The target was a flagellar FlbD family protein from Ruminococcus, possibly a single domain of it: YTTEKEKCQMEITLTDMDGIRFQVATALIKEFHARGDHTEVRLFDGSRFGVREAPAEILNKISEVSNETA

The starting binder was a nanobody (VHH): QVQLVESGGGLVQAEGSLRLSCLVSGDSAGAYMIGWYRQAPGKQREFVARIDTAGRTEYADSVRGRFTISKDNSKKTLYLQMGSLQPEDTAVYYCRLLGLETYWGQGTQVTVSS

This is the structural model for those sequences.
Amino acid sequence: YTTEKEKCQMEITLTDMDGIRFQVATALIKEFHARGDHTEVRLFDGSRFGVREAPAEILNKISEVSNETA
Amino acid sequence: QVQLVESGGGLVQAEGSLRLSCLVSGDSAGAYMIGWYRQAPGKQREFVARIDTAGRTEYADSVRGRFTISKDNSKKTLYLQMGSLQPEDTAVYYCRLLGLETYWGQGTQVTVSS
């Protein structure tokens, strides 16, 4: 197992439309766009899924894992 | 539209084994993750195992080493091989797919008798 955040670096936690949290590697994220009451996230491998976070929230989460700031 | 149909549940004695199947039908192109959750009577639904599009697997601590998740993309089927079953594993097991929308199956009952 790993106690260092190096194993988990470049991952963010998002919330799906059922309220269940999951992690996605930021390097896999191609784009994300608001779609009414949710955000559609698209990955480079062709996967797409909806999340409850707004695009601004996703940008903040990406910035947090990139910078050490709380 | 995507539909998930679980099968393979049933009654089994403690220390026994079962394999659950989840057939994915419909347009599941673009799906990111598929997995198993379970809900015992009077308890909240809990995560059991998941597999993502890269083939990464994750297991709840309570099942690690006893359960194995796998998928057969040619058959559009997700599997959960459950070994060393205990009465605490008794629950309704649900297949879940995360894609453009989140889909749940109807569930299959697993009952482990002592």
């Amino acid at each position: 197992y790993t106690t260092e955040k190096e194993k988990c670096q470049m991952e963010i936690t998002l919330t799906d439309m059922d309220g269940i949290r999951f992690q996605v590697a930021t390097a896999l994220i191609k784009e994300f766009h608001a779609r009414g009451d949710h955000t559609e996230v698209r990955l480079f491998d062709g996967s797409r899924f909806g999340v409850r976070e707004a695009p601004a929230e996703i940008l903040n989460k990406i910035s947090e894992v990139s910078n050490e700031t709380a | 539209q995507v539909q998930l149909v679980e099968s393979g549940g049933g009654l089994v004695q403690a220390e026994g084994s079962l394999r659950l199947s989840c057939l994915v039908s419909g347009d599941s192109a673009g799906a990111y993750m598929i997995g198993w959750y379970r809900q015992a009577p009077g308890k909240q639904r809990e995560f059991v195992a998941r597999i993502d599009t890269a083939g990464r697997t994750e297991y709840a601590d309570s099942v690690r080493g006893r359960f194995t998740i796998s998928k057969d993309n040619s058959k559009k089927t997700l599997y959960l091989q459950m070994g060393s079953l205990q009465p605490e594993d008794t629950a309704v097991y649900y297949c879940r797919l995360l894609g453009l929308e989140t889909y749940w199956g109807q569930g299959t009952q697993v009952t482990v008798s002592s």

The site lay mostly on the target's strands and adjoining loops. It offered nonpolar side chains (Ile20, Phe22, Val24, Leu43, Phe49 and the helical Leu28), acidic ones (including Glu11, Asp16, Asp18 and Asp45) and the basic Arg21 and Arg48.

All structures and changes in binding described here were computed, and none was measured. Residues are numbered sequentially along each chain, not by an antibody scheme. Each candidate carried one or more swaps in the binder and was compared with the best design so far.

## Candidate 1

Arg96Val and Thr102Ser removed a positive charge and a methyl group from CDR3, the third binding loop. The starting design had no reliable pose on the target, so neither old residue had known contacts. The predicted effect was negative. The candidate also lacked a reliable pose, leaving the cause open.

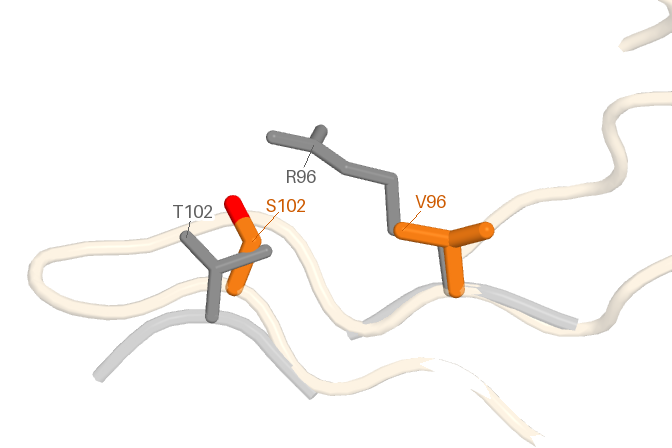
Arg96Val and Thr102Ser, with the old binder laid onto the new pose and no target residue near enough to draw; close-ups show old side chains in gray, new ones in orange and target residues in blue. These views use one predicted model apiece and draw its polar contacts as dashes; only those that persist from model to model count as bonds in the text.

## Candidate 2

Ile34Met replaced a branched CDR1 side chain, with no established contacts, by a more flexible nonpolar one. Predicted binding was essentially unchanged. The binding mode remained uncertain, and the swap was not kept.

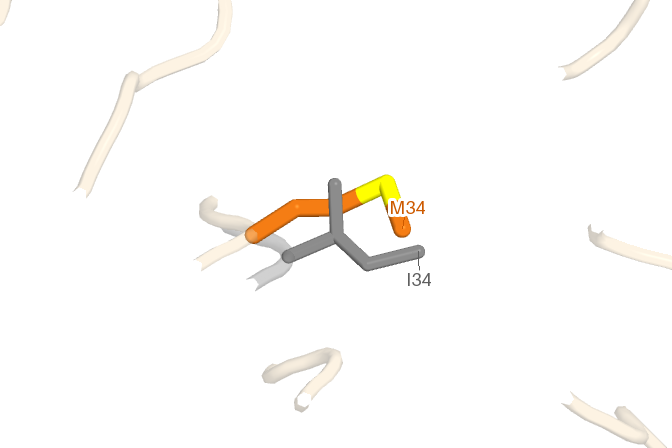
Ile34Met, with no target residue close enough to be drawn.

## Candidate 3

Thr102Pro put a ring into the CDR3 backbone, at a position whose partners were unknown. This was predicted to diminish binding. Proline restricts the backbone and lacks an amide hydrogen, which may have disturbed the loop, but there was no trustworthy pose to check this against.

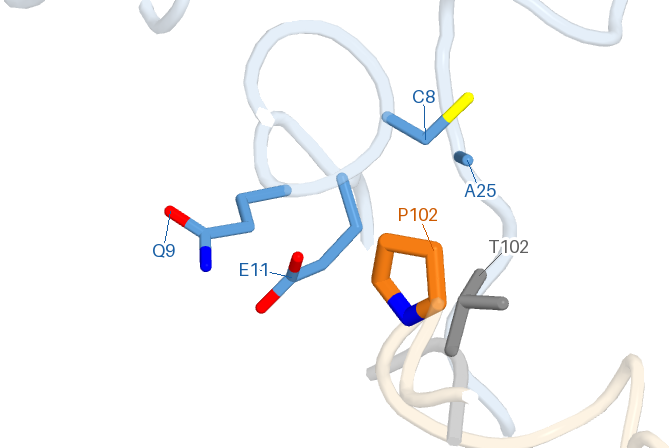
Thr102Pro, with the old binder laid onto the new pose, near target Cys8, Gln9, Glu11 and Ala25.

## Candidate 4

Met33Arg introduced a positive charge in CDR1, where the methionine had no assignable contacts. The modelled interaction got weaker. Arginine is costly to bury without a partner, though with the complex still unsettled that explanation was only a guess.

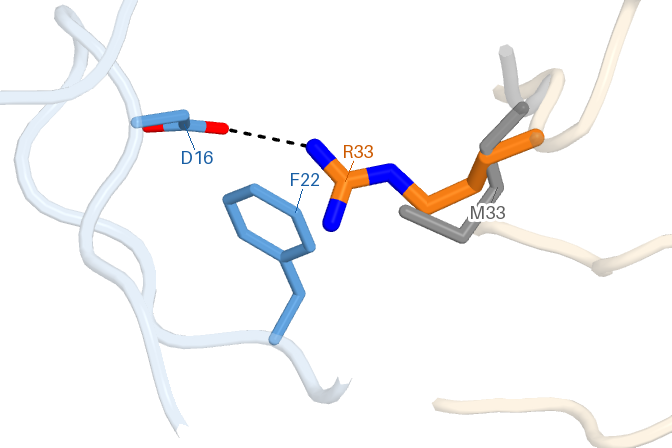
Met33Arg with target Asp16 and Phe22.

## Candidate 5

Thr53Phe in CDR2 came with Leu98Val and Leu100Tyr in CDR3, adding two aromatic rings and shortening a leucine. None of the old residues could be placed on the target. Predicted binding was reduced. No clear pose emerged, and the three effects could not be separated.

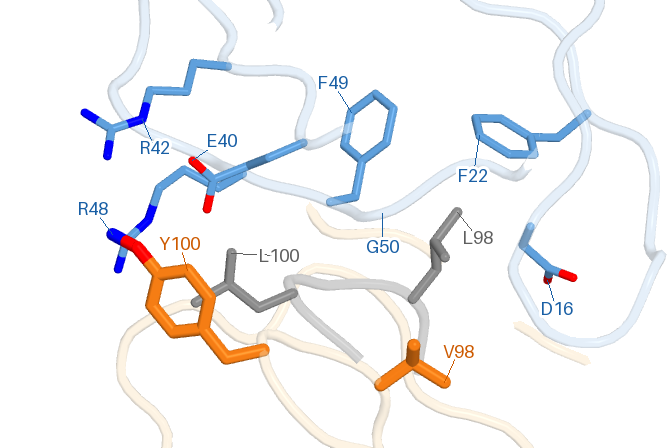
Leu100Tyr and Leu98Val with target residues including Asp16, Phe22, Glu40, Arg48 and Phe49.

## Candidate 6

Tyr32Thr and Thr102Tyr took an aromatic ring out of CDR1 and put one into CDR3, both at positions without known contacts. The pair was predicted to impair binding. The pose stayed too uncertain to show why.

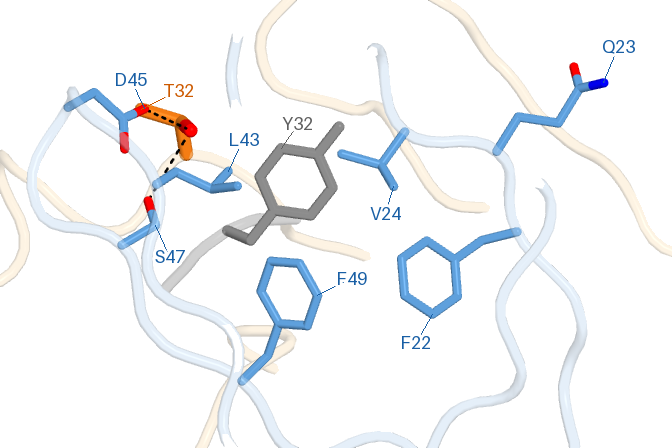
Tyr32Thr with target residues including Phe22, Val24, Leu43 and Phe49.

## Candidate 7

Tyr32Asn, Arg96Ala and Leu98Ile shrank two large side chains and reshaped a third, again with no contacts to go on. Together they had a negative predicted effect. No dependable pose appeared to explain the loss, and the starting design remained the best design so far.

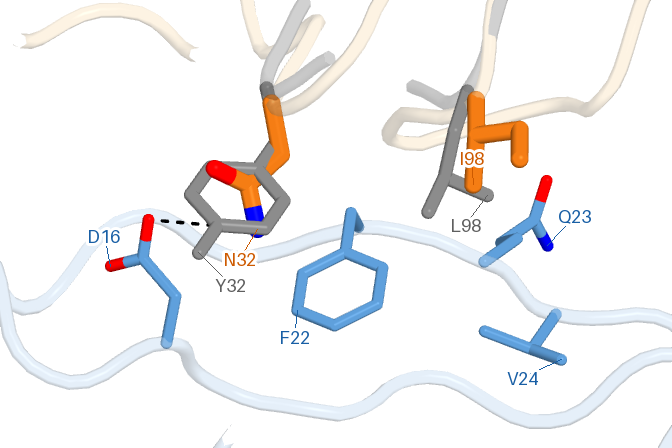
Tyr32Asn and Leu98Ile, with the old binder laid onto the new pose, near target Asp16, Phe22, Gln23 and Val24.

## Candidate 8

Gly30Ser and Tyr32Phe in CDR1 were combined with Ala54Tyr in CDR2. The old residues had no established partners. Predicted binding was improved, and all three swaps were carried forward.

The binder now had a well-defined pose. Its Ser30 lay against target Arg48, and their backbones formed a hydrogen bond. Its Phe32 nestled among target Phe22, Val24, Leu43, Ser47 and Phe49, while its Tyr54 rested on target Leu28 and Asp45 and hydrogen-bonded to the latter. A largely nonpolar patch plausibly suited phenylalanine, which has no hydroxyl to bury, and tyrosine offered far more contact surface than alanine. No single swap could be given the credit.

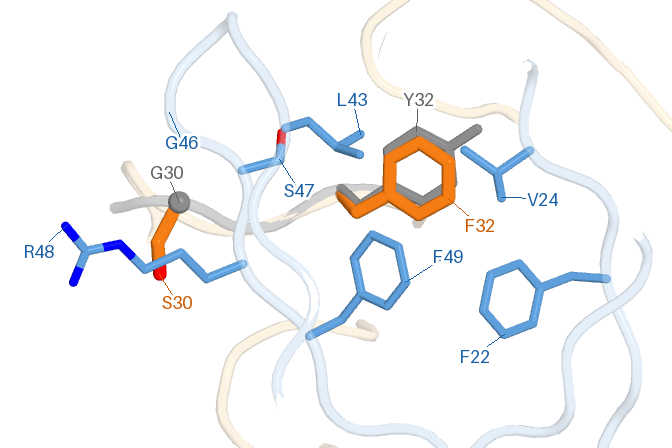
Tyr32Phe and Gly30Ser with target residues including Phe22, Val24, Leu43, Arg48 and Phe49.

## Candidate 9

Tyr54Arg replaced the ring touching target Leu28 and Asp45, and Leu98Trp enlarged a CDR3 residue that sat against target Asp16, Phe22 and Phe49. The modelled interaction got much weaker, and the pose became unreliable. Lost ring packing or crowding by tryptophan could each have been responsible.

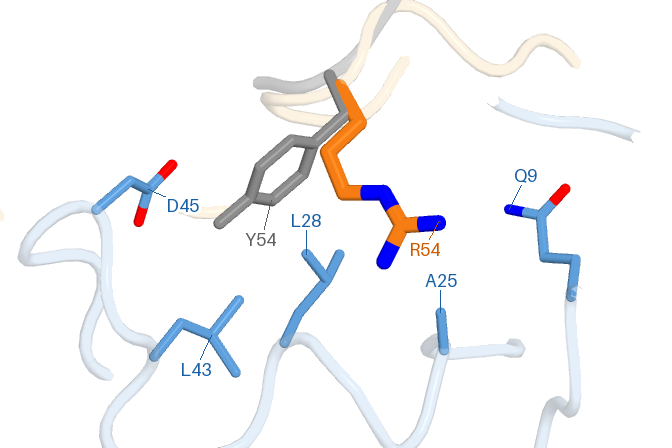
Tyr54Arg, laid onto the earlier design's pose, with target residues including Leu28, Leu43 and Asp45.

## Candidate 10

Ser30Asn lengthened the residue that touched target Arg48 and shared a backbone hydrogen bond with it. The swap was predicted to diminish binding. Asparagine kept the hydrogen bond, which needs no particular side chain, but lost the packing. The smaller serine probably fitted better beside the target's arginine.

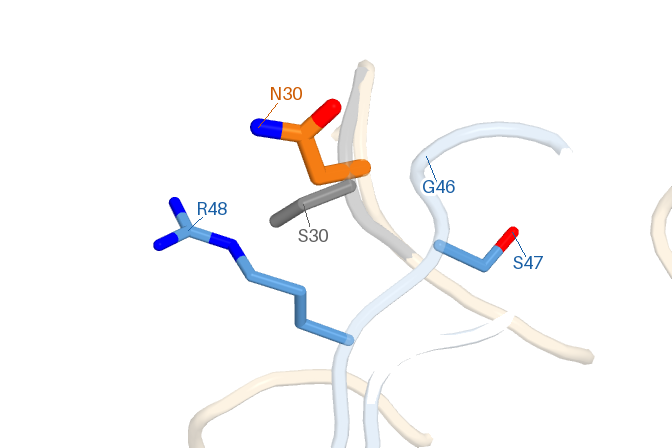
Ser30Asn with target Gly46, Ser47 and Arg48.

## Candidate 11

Ala31Thr and Thr53Leu altered two hydrogen-bonding positions. The binder's Ala31 had made a backbone hydrogen bond to target Ser47, and its Thr53 had bonded to target Asp45. Predicted binding was sharply reduced, with no credible pose left. Leucine has no hydroxyl to offer an aspartate, and threonine may have crowded position 31, but neither swap was tested alone.

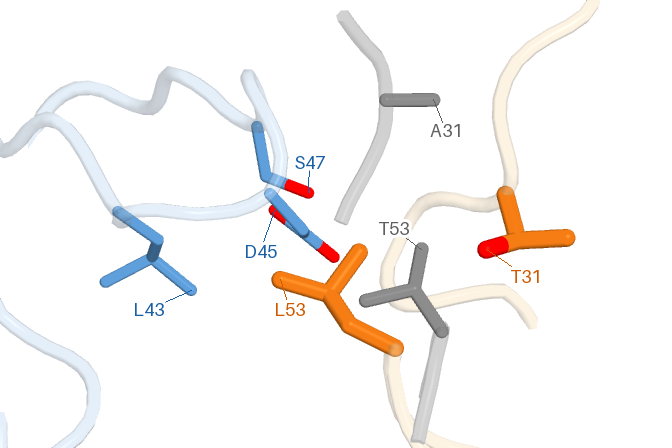
Thr53Leu and Ala31Thr, laid onto the earlier design's pose, with target Leu43, Asp45 and Ser47.

## Candidate 12

Tyr54Arg was made by itself, replacing the tyrosine that lay on target Leu28 and bonded to target Asp45. The predicted effect was strongly negative, and the pose was no longer well defined. This swap was therefore damaging even without candidate 9's tryptophan. Arginine might have been expected to pair with the aspartate, but charge apparently could not replace the fit of the ring.

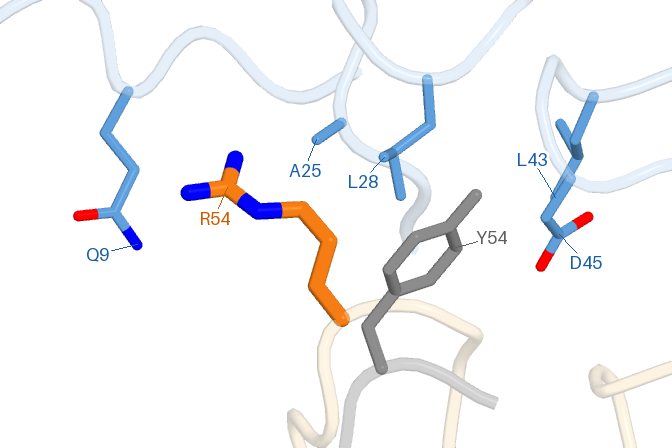
Tyr54Arg with target Gln9, Ala25, Leu28, Leu43 and Asp45.

## Candidate 13

Tyr54His tried a smaller ring in place of the same tyrosine, beside target Leu28 and Asp45. It was predicted to impair binding severely, and left the pose uncertain. Histidine is shorter and more polar, so it probably could not both cover the target's leucine and reach its aspartate.

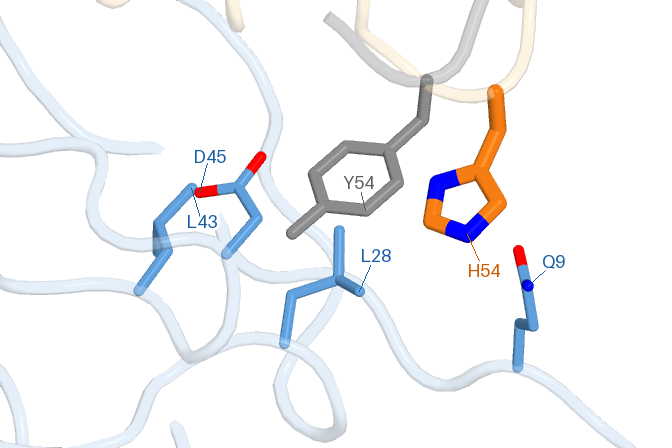
Tyr54His with target Gln9, Leu28, Leu43 and Asp45.

## Candidate 14

Thr53Ser removed a methyl group from the residue hydrogen-bonded to target Asp45. The modelled interaction got stronger, and this became the best design so far. Serine preserved that bond, although the neighbouring Tyr54 of the binder lost one to the same aspartate. The contacts did not explain the gain; perhaps the slimmer side chain sat more easily against the target's loop.

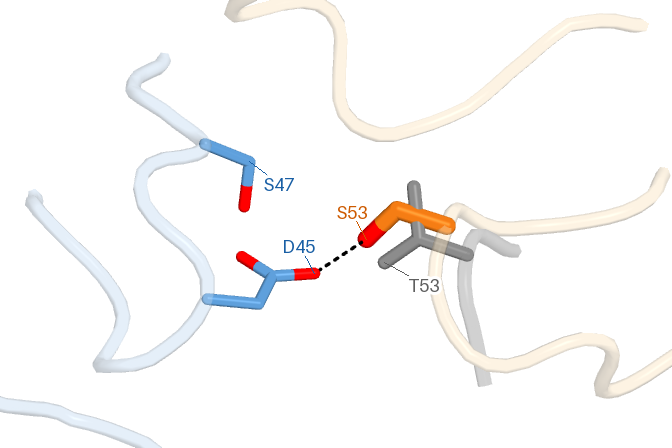
Thr53Ser with target Asp45 and Ser47.

## Candidate 15

Ser53Arg exchanged the small hydroxyl side chain bonded to target Asp45 for a long, positive one. Predicted binding fell steeply, and no convincing pose remained. The position seemed to need a short hydrogen-bond donor, with too little room for arginine despite its complementary charge.

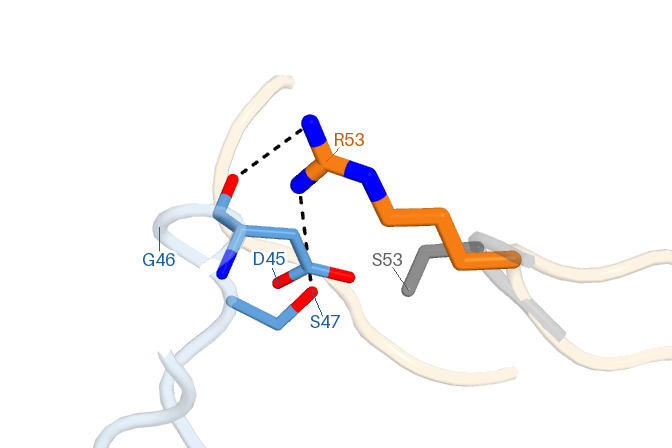
Ser53Arg with target Asp45, Gly46 and Ser47.

## Candidate 16

Tyr54Asp, Arg56Tyr and Gly99Asp came together. The binder's Tyr54 had touched target Leu28 and Asp45, bonding to the aspartate's backbone. Its Arg56 had formed a salt bridge with target Glu11, and its Gly99 had only grazed target Arg48, Phe49 and Gly50.

The predicted effect was heavily negative, and the binder could no longer be placed with confidence. Likely contributors were the missing ring, a new negative charge near target Asp45 and the loss of the salt bridge, in unknown shares.

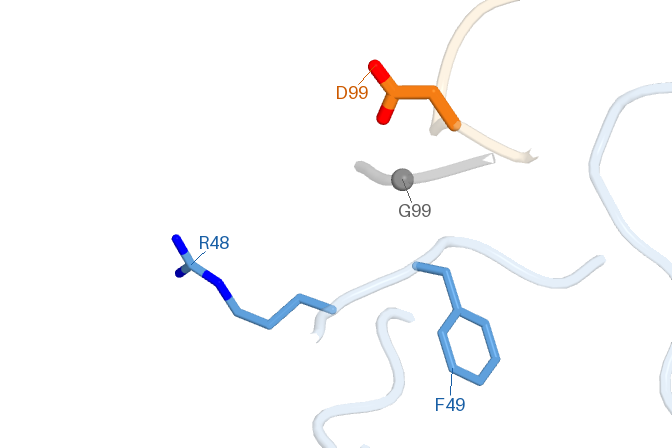
Gly99Asp, laid onto the earlier design's pose, with target Arg48 and Phe49.

## Candidate 17

Thr57Ile and Thr102Ile made two threonines nonpolar. The first, in CDR2, had no consistent contact with the target, and the second, in CDR3, touched target Asp18. The pair was predicted to boost binding, and both swaps were kept.

The binder's Ile102 now spread across target Asp16, Met17 and Asp18, while its Ile57 still made no lasting contact and its Arg96 stopped packing against target Ile20. Broader coverage by Ile102 was the more visible explanation, though an indirect effect of Ile57 could not be excluded. Bulk alone seemed insufficient, given that tyrosine at 102 had been part of the unfavorable candidate 6.

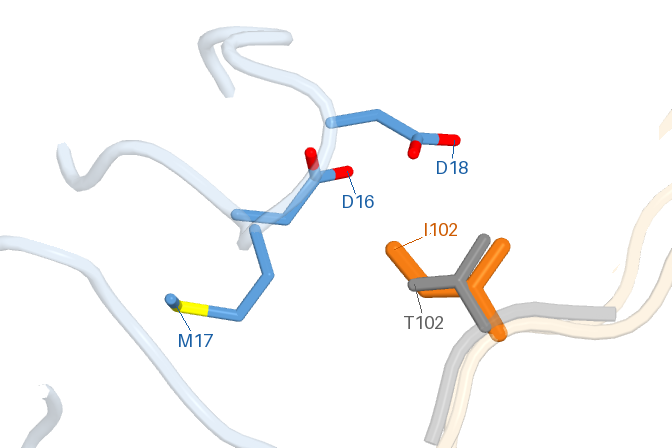
Thr102Ile with target Asp16, Met17 and Asp18.

## Candidate 18

Tyr54Phe removed the hydroxyl from the ring resting on target Leu28. Arg96Asp reversed the charge of a residue that formed salt bridges with target Asp16 and Asp18. Predicted binding was greatly reduced, and the pose became doubtful. Placing an acid beside two target acids was the likelier cause, but the missing hydroxyl may also have mattered.

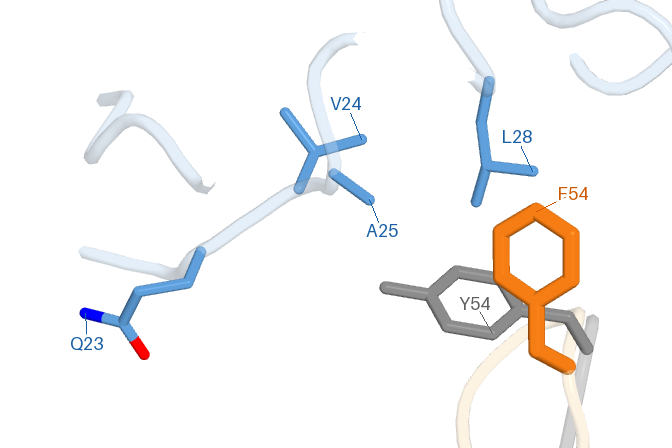
Tyr54Phe, laid onto the earlier design's pose, with target Gln23, Val24, Ala25 and Leu28.

## Candidate 19

Ala29Ser added a hydroxyl to a CDR1 residue that had no persistent contact with the target. The predicted effect was positive, and the swap was kept. Serine made no lasting contact either. Elsewhere, the binder's Arg50 gained packing with target Phe22 and its Arg96 regained target Ile20, while its Arg56 lost a hydrogen bond to target Gln23. The benefit was presumably indirect, perhaps through a small adjustment of the loop.

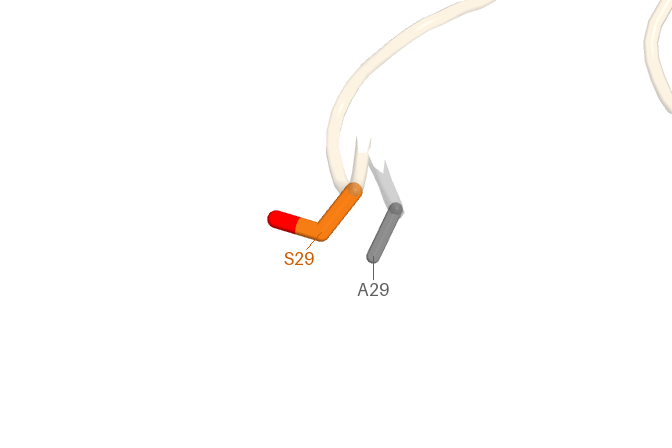
Ala29Ser, with no target residue close enough to be drawn.

## The resulting design

Candidate 19 was the best overall: QVQLVESGGGLVQAEGSLRLSCLVSGDSSSAFMIGWYRQAPGKQREFVARIDSYGRIEYADSVRGRFTISKDNSKKTLYLQMGSLQPEDTAVYYCRLLGLEIYWGQGTQVTVSS

It carried Ala29Ser, Gly30Ser, Tyr32Phe, Thr53Ser, Ala54Tyr, Thr57Ile and Thr102Ile. Its predicted binding was far better than the starting design's, and its modelled interface was well defined.

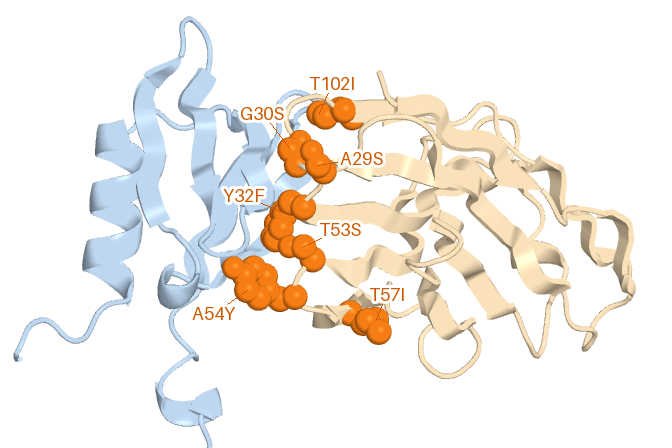
The whole final complex, with the target in pale blue, the binder in pale orange and side chains that differ from the start as orange spheres.

## What this target wants

The predictions favored nonpolar coverage of the patch around target Phe22 and Phe49, supplied by the binder's Phe32 and Leu98, with its Met33 and Arg50 also against Phe22. Alongside, the binder's Ser30 and Leu100 both made backbone hydrogen bonds with target Arg48, and serine was preferred to asparagine at 30.

Near target Asp45, the predictions favored a small hydroxyl at binder position 53, where serine bonded to target Asp45 and Ser47. At 54 they favored tyrosine, which covered target Leu28 and Leu43 and bonded to the backbone of Asp45.

The best model met the target's other acids with existing arginines, binder Arg56 pairing with target Glu11 and binder Arg96 with target Asp16 and Asp18. The binder's Ile102 covered the target from Asp16 to Asp18, while in the framework its Tyr37 touched target Ile20 and its Trp104 bonded to target Asp18.

The predictions argued most clearly against arginine at 53 or 54 and histidine at 54. Arginine at 33 and proline at 102 were also disfavored in the starting design, as was every combination that removed Arg56 or Arg96. An opposite charge nearby was not enough to justify a swap: the favored side chains also appeared to fit the available space.